Interviewer: The target is a leucine-rich repeat domain-containing protein, with this sequence: MKNLLVLIVGCLMVNQTYAQWTAVTDPNFEAFLEANGMGDGIPNNGQVLTANIENVTVLDLPSSAEVSDLTGIEDFSALEFLDFSANNVASVDLSQNTALHFTS

The starting antibody Fv, numbered sequentially along each chain, is: VH: EVQLVQSGAEVKKPGESLNISCKASGYYSTVKYIAWVRQLPGKGLEWMGIIDLEDSDIRYSPSFQGQVTISADKSISTAYLQWRSLKASDSAVYYCARFLRRIGLFYLWGRGTLVTVSS VL: QSVLTQPPSVSGAPGQRVTISCAGSSSDIGEDSEVYWYQQLPGTAPKLLIYGNDIRRSGVPDRFSGSKSGTSASLAITGLQAEDEADYYCQSQGSSDDGPAVFGTGTKVTVL

This is the structural model for those sequences.
């Protein structure tokens, strides 16, 4: 009884700010983001810093990006314009991208 | 955020050549299309042409076809506007803009390059 | 190059409402076309103010509003302030890929 209460109080006292990471499962999408200053500076680790993508307003993906999976796009919370028409993306979930005006 | 950095003001004489530049730089440098826009003294905005920085594909406004040359250097994210032989009537401010081609929007503008052509 | 018709100037006292009309042919402002607005402060570059007919760009005050009806669009500025003194340009959306950009003739807003 006593040890369980101490653990609960200890957990409630944790008050830290954590870096938020966004998973990017397509290595081509990650490479594009890393090459354009939207990454975490660590190539090919399957993630980027959320802080580096959350203020991006425009993504205009060239055919050379060769993106097939836009997983990670859900954390582009400021995104207004997205064009991936030159890429081979079969499906994408944009339900979290509430600032989007244009998608192709 | 992306910035468009234009080359400095130019004072030229008729018949001289000129090359002015527009560099896409800064954090999140994902610019695909650059448009050039002319503003004559006291006049409105006129688009001149649009270039794809990836492959240098160009669409000129009919009014400017054959009057200027637009080009790009992808390796430094830079577009160029060039004259072979300037005329006094070319005196204007020349803007570059980040162009969102799918919706025809001039999203972000450079500060402009003032070109003065006088004898 | 086609142009959209705007009044050359409008004026108002501080706190008043001004409106700027933007009119085109059906080929320049089609039923499905969108109209954009740019503000050009004296001695500076244009900046995007309104896109998609009525969507304010981030950081644009609520006192700026856009609308479109048929081949006409309008920009309204309420609560007019001295810093609103500028040139304002409308622009029609081109086709989906390569449509021509059609700028308005520009309107100078003067704050009395």
């Amino acid at each position: 009884m006593k040890n369980l209460l101490v653990l609960i109080v200890g957990c409630l006292m944790v008050n830290q700010t954590y870096a938020q990471w966004t998973a990017v499962t397509d290595p081509n999408f990650e490479a594009f983001l890393e090459a354009n200053g939207m990454g975490d500076g660590i190539p090919n680790n399957g993630q980027v810093l959320t802080a580096n993508i959350e203020n991006v307003t425009v993504l205009d993906l060239p055919s050379s990006a060769e993106v097939s999976d836009l997983t990670g796009i859900e954390d582009f919370s400021a995104l207004e314009f997205l064009d991936f028409s030159a890429n081979n993306v079969a499906s994408v979930d944009l339900s979290q991208n509430t600032a989007l005006h244009f998608t192709s | 955020e992306v910035q468009l950095v234009q080359s400095g003001a130019e004072v030229k004489k008729p018949g001289e050549s000129l090359n002015i530049s527009c560099k896409a730089s800064g954090y999140y440098s994902t610019v695909k299309y650059i448009a050039w826009v002319r503003q004559l003294p006291g006049k409105g905005l006129e688009w001149m042409g649009i270039i794809d920085l990836e492959d240098s594909d160009i669409r000129y406004s009919p009014s400017f076809q054959g009057q200027v040359t637009i080009s790009a250097d992808k390796s430094i994210s830079t577009a160029y506007l060039q004259w072979r032989s300037l005329k006094a009537s070319d005196s204007a401010v020349y803007y570059c803009a980040r162009f969102l081609r799918r919706i025809g929007l001039f999203y972000l503008w450079g500060r402009g390059t003032l070109v003065t052509v006088s004898s | 190059q086609s142009v959209l018709t705007q009044p050359p100037s409008v004026s108002g006292a501080p706190g008043q409402r001004v409106t700027i009309s933007c009119a085109g042919s059906s080929s320049d402002i089609g039923e499905d076309s969108e109209v954009y607005w740019y503000q050009q402060l004296p001695g500076t570059a244009p900046k995007l103010l309104i896109y998609g007919n009525d969507i304010r760009r981030s950081g644009v005050p609520d006192r700026f509003s856009g609308s479109k009806s048929g081949t006409s669009a309008s920009l309204a500025i309420t609560g007019l302030q001295a810093e609103d003194e500028a040139d304002y340009y409308c622009q029609s959306q081109g086709s989906s890929d390569d449509g021509p950009a059609v700028f308005g003739t520009g309107t100078k807003v003067t704050v009395l």

Designer: The structures and binding outcomes here are all computed predictions, with no affinity measurements behind them.

Interviewer: If VH E54->D + VH R102->K go into the binder, is the complex more or less stable?

Designer: More stable, by prediction, so both mutations are carried forward. In CDR-H2, VH D54 stays against target P62 but lacks the glutamate's hydrogen bonds to target S64. In CDR-H3, VH K102 gives up the arginine's salt bridge to target D83 and hydrogen bond to target S85, but still touches the target's D83 and F102 and adds F81. Lysine's flexible chain may suit that aromatic patch, though the contacts don't fully explain the gain, and neither mutation can be credited alone.

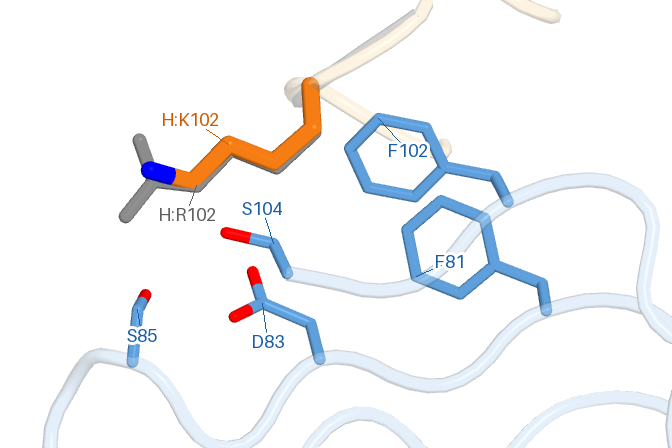
VH R102->K near target F81, D83, S85 and F102, with the old side chain gray, the new one orange and target residues blue. Here and below, any dashes link polar atoms that lie close in one sampled model; the text follows the consensus of the predictions, so the two can differ.

Interviewer: Is VH S29->Y + VL Y51->H bad news for binding?

Designer: Yes, predicted binding suffers, and the pair is dropped. VH S29 in CDR-H1 makes a backbone-to-backbone hydrogen bond with target N36, whereas tyrosine only grazes that residue, and VH T30 stops leaning on it too. In the VL framework, histidine keeps the contact with target H101 but loses the hydrogen bond to target E80, perhaps because it is too short. Either mutation could be responsible.

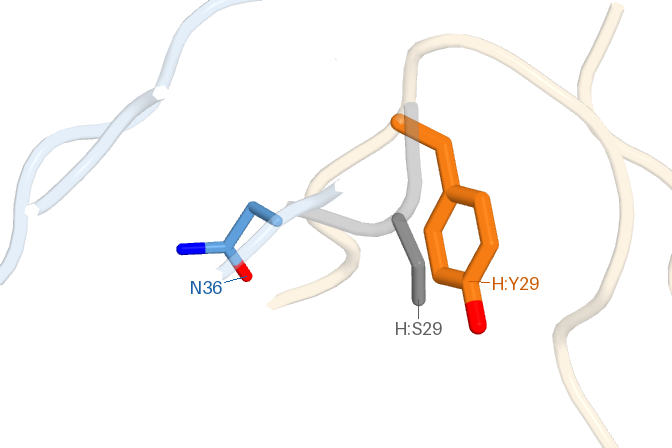
VH S29->Y beside target N36.

Interviewer: Does the VH Y27->T mutant gain or lose affinity?

Designer: Neither; predicted affinity is about unchanged, so tyrosine stays. This CDR-H1 residue only brushes target G37, and threonine is similarly tentative with the target's N36, G37 and M38. Some other contacts slip, including the VH S29 backbone bond, but the ring itself seems to contribute little.

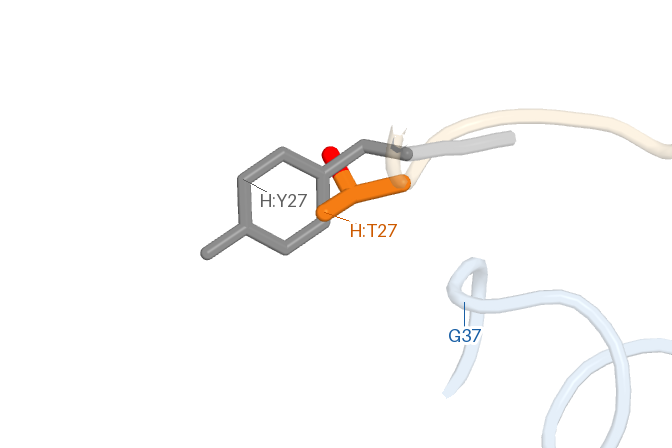
VH Y27->T beside target G37.

Interviewer: VH R98->K would impair recognition of the target. True?

Designer: True, the modelled recognition is impaired, and arginine stays. VH R98 in CDR-H3 rests against target V58, on a strand, while lysine finds no lasting contact. Other contacts shuffle: VH L105 picks up target F81, for example, as VH K102 loses it. Both side chains are positive, so arginine's reach and flat guanidinium group probably matter here.

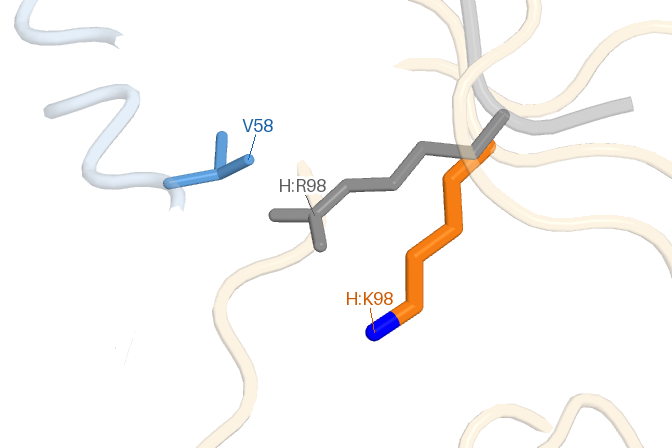
VH R98->K beside target V58.

Interviewer: Which direction does binding move with VH D54->G + VH L100->V?

Designer: Downward in the prediction, so neither is kept. Glycine has no side chain to hold the contact VH D54 makes with target P62. In CDR-H3, valine still meets the target's V58 and F81, as leucine does, although its shorter branch may fill that hydrophobic spot less well. The cost can't be divided between them.

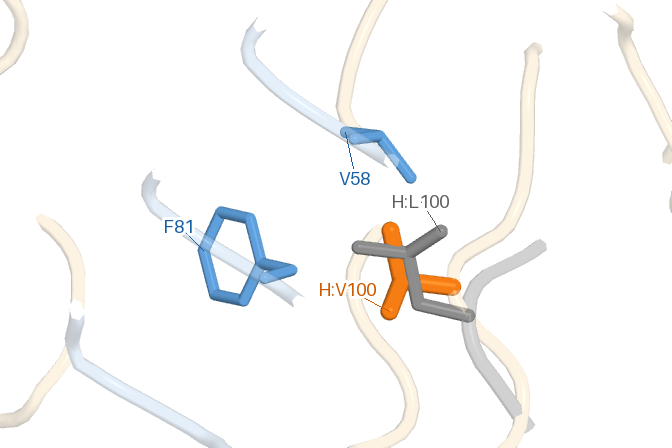
VH L100->V with target V58 and F81.

Interviewer: Would VL G52->F make the complex more or less stable?

Designer: It is predicted to be about equally stable, and glycine remains. Phenylalanine turns a glancing CDR-L2 contact with target H101 into real packing, while VH K102 loses touch with target D83. There is evidently room for a ring, but no net reward.

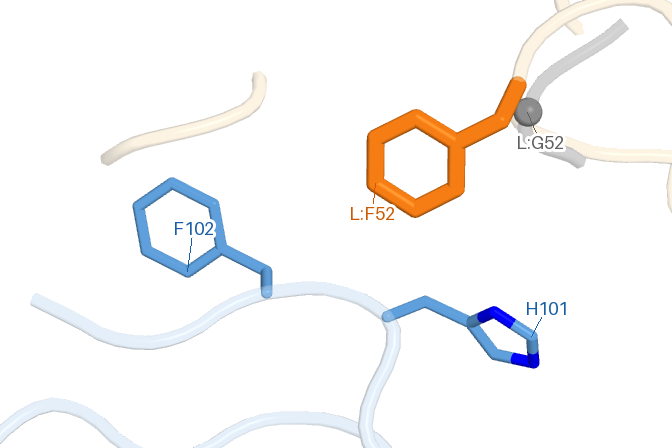
VL G52->F near target H101 and F102.

Interviewer: Does VH Y107->L spell trouble for binding?

Designer: Yes, computed binding weakens, so tyrosine is retained. This CDR-H3 residue lies against target V58 and hydrogen-bonds to the target's T57 and E80. Leucine cannot make those bonds and only skims the target's V58 and F81, and VH L100 loses its hold on V58 as well. A new salt bridge from VL R57 to target E80 apparently does not compensate.

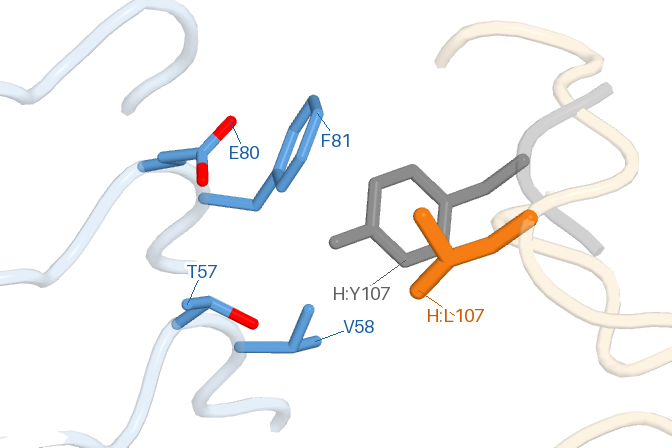
VH Y107->L with target T57, V58, E80 and F81.

Interviewer: Tell me whether VH K32->R gains or loses affinity.

Designer: It gains predicted affinity and becomes the best design so far. The CDR-H1 lysine simply sits against target D60. Arginine keeps that contact, forms a salt bridge with the same aspartate, hydrogen-bonds to the backbone of target L61 and reaches target P62. Its guanidinium can donate hydrogen bonds in several directions, which likely outweighs the loss of the VH S29 backbone bond and of VH Y28's contact with target M38.

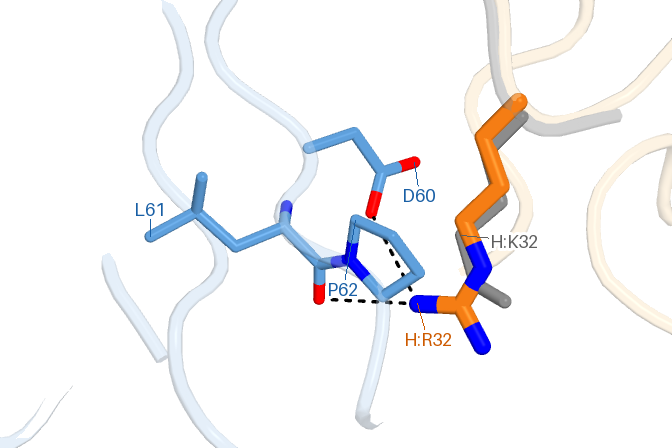
VH K32->R with target D60, L61 and P62.

Interviewer: Is it true that VH I103->S impairs recognition?

Designer: Not true; modelled recognition stays steady, and isoleucine is left in place. In CDR-H3, it lies against the target's F81 and F102, while serine keeps only F102. VH K102 also lets go of the target's F81 and S85, and VL E34 picks up target H101. The contacts don't really explain the tolerance, but a large hydrophobic side chain seems optional here.

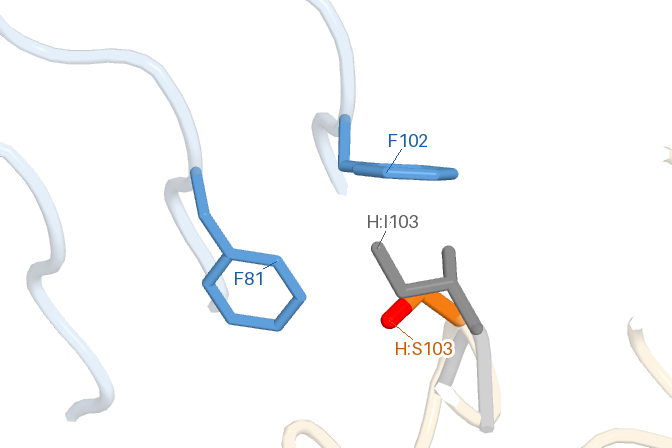
VH I103->S with target F81 and F102.

Interviewer: Which way does binding go with VH R32->Y?

Designer: Sharply downward, by prediction, so arginine stays. Tyrosine still covers the target's D60 and P62, but the salt bridge and the hydrogen bond to the backbone of target L61 are gone. VH D54 also loses the target's P62 and S64, and VH T30 its hydrogen bond to target N36, despite added contacts from VH Y28 and VH L105. Filling the space appears to be no substitute for a positive charge facing that aspartate.

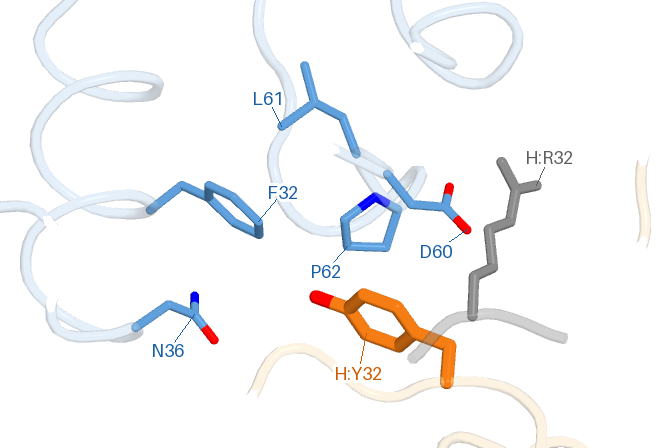
VH R32->Y among target F32, N36, D60, L61 and P62.

Interviewer: With VH Y107->I, would the complex be more or less stable?

Designer: Less stable in the model, and the mutation is set aside. Isoleucine loses tyrosine's hydrogen bonds to the target's T57 and E80 and hardly reaches target V58. As with leucine, VL R57 forms a salt bridge to target E80 without rescuing the result. A branched aliphatic side chain seems a poor match for this spot.

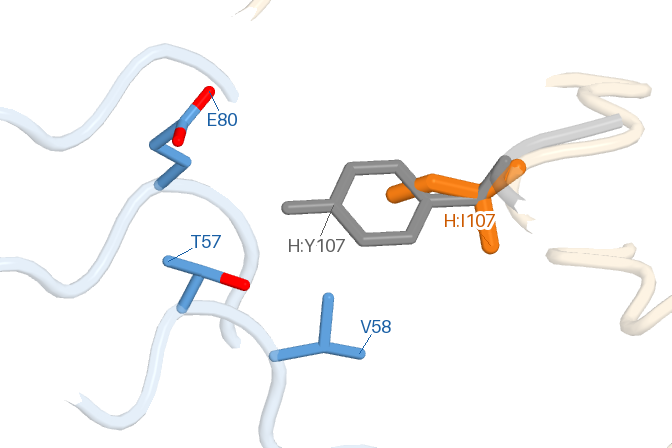
VH Y107->I with target T57, V58 and E80.

Interviewer: Is VL I55->P bad news?

Designer: No, the prediction is neutral, and isoleucine remains. Proline gives up this CDR-L2 residue's contact with target H101, and VH T30 loses its hydrogen bond to target N36. Since adding a contact to H101 through VL F52 also makes little difference, packing against that target histidine looks peripheral.

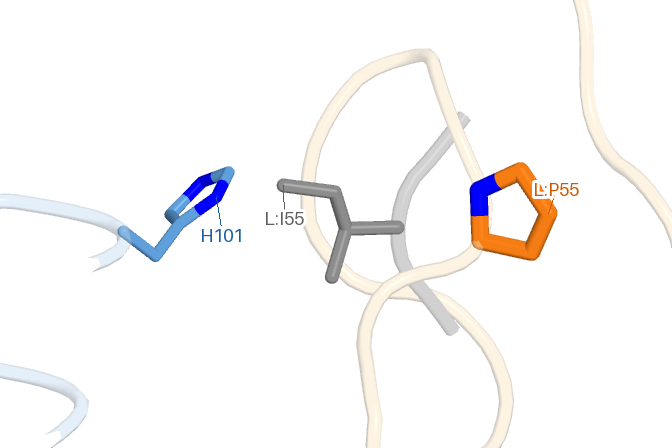
VL I55->P beside target H101.

Interviewer: Does VH T30->N gain affinity or lose it?

Designer: It is predicted to gain, making this the best design so far. Both side chains sit in CDR-H1 against the target's helical residues F32 and N36. Threonine hydrogen-bonds to target N36, whereas asparagine bonds to the backbone of target D60, and VH Y28 regains target M38. The longer amide may help by securing the same stretch of the target that VH R32 grips.

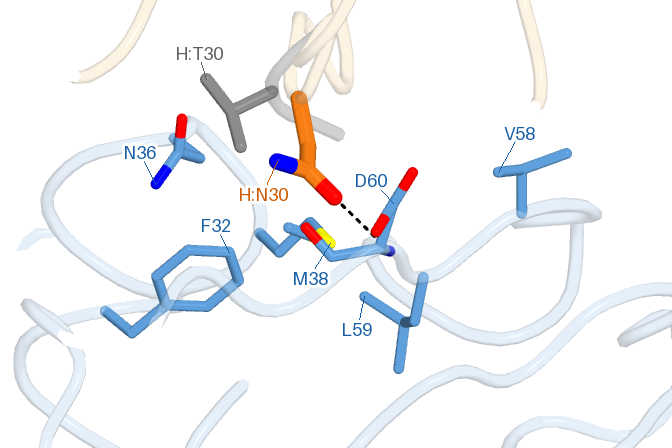
VH T30->N among target F32, N36, M38, V58, L59 and D60.

Interviewer: VH Y107->W would impair recognition. True or not?

Designer: Not true; predicted recognition holds about level, and tyrosine is kept. Tryptophan lacks the hydrogen bonds to the target's T57 and E80, but lies against both V58 and E80. Leucine and isoleucine lose those bonds and most of the packing too, and they fare worse. That suggests a broad aromatic ring is what this position needs, with the bonds being replaceable.

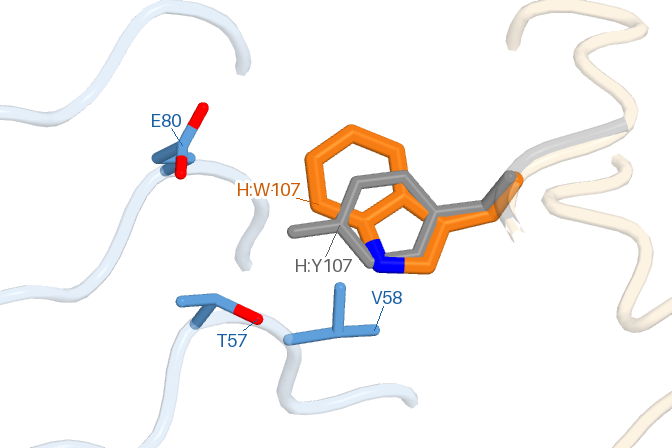
VH Y107->W with target T57, V58 and E80.

Interviewer: Where does binding move with VH Y28->S + VL E31->D?

Designer: Nowhere much; it stays flat in the prediction, so neither mutation is adopted. VH Y28 in CDR-H1 spreads across the target's G37, M38 and N52, and serine holds none of them. VL position 31, in CDR-L1, makes no lasting target contact with either acid. The contacts don't explain why losing the ring costs so little, though the pairing could mask an effect.

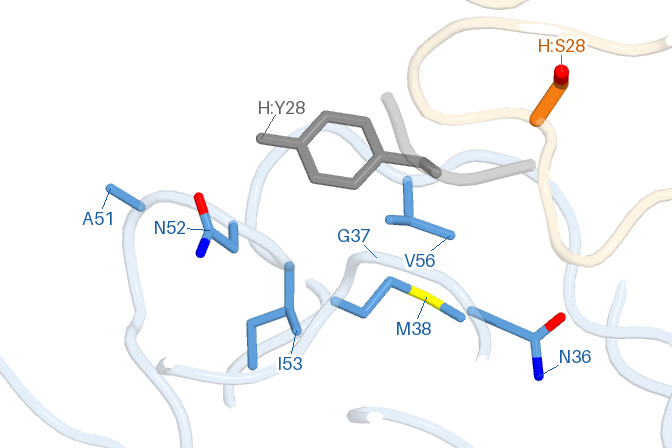
VH Y28->S near target G37, M38, N52 and V56.

Interviewer: Which design comes out best overall?

Designer: The one carrying VH T30->N + VH K32->R + VH E54->D + VH R102->K. It is predicted to bind far better than the start, with a confidently modelled interface. Its sequence is: VH: EVQLVQSGAEVKKPGESLNISCKASGYYSNVRYIAWVRQLPGKGLEWMGIIDLDDSDIRYSPSFQGQVTISADKSISTAYLQWRSLKASDSAVYYCARFLRKIGLFYLWGRGTLVTVSS VL: QSVLTQPPSVSGAPGQRVTISCAGSSSDIGEDSEVYWYQQLPGTAPKLLIYGNDIRRSGVPDRFSGSKSGTSASLAITGLQAEDEADYYCQSQGSSDDGPAVFGTGTKVTVL

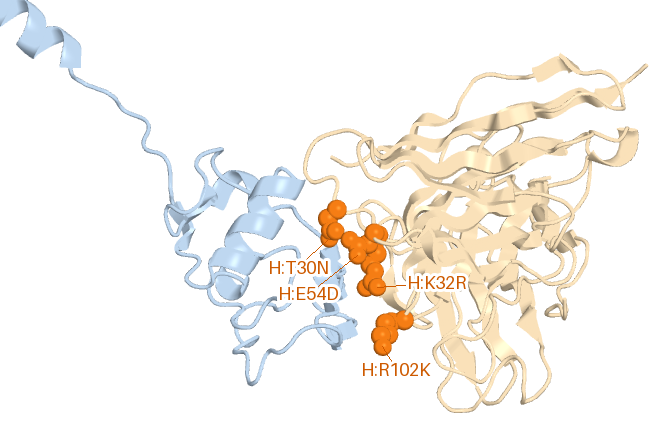
The whole final complex, with the target pale blue, the binder pale orange and the side chains that differ from the start as orange spheres.

Interviewer: So what does this target want from a binder?

Designer: The predictions favor a polar grip around target D60, with arginine at VH 32 for the salt bridge and asparagine at VH 30 for the backbone hydrogen bond. They also favor covering target V58, with arginine at VH 98 and a large aromatic, tyrosine or tryptophan, at VH 107.

Aspartate at VH 54 by target P62 and lysine at VH 102 by the target's F81 and F102 are favored as a pair. VH L100, VH S29 and VL Y51 look worth keeping, though each is only changed alongside another mutation. VH 27, VH 103, VL 52, VL 55 and probably VH 28 appear more forgiving.

The predictions argue against lysine at VH 98, leucine or isoleucine at VH 107 and, most strongly, tyrosine in place of the positive charge at VH 32.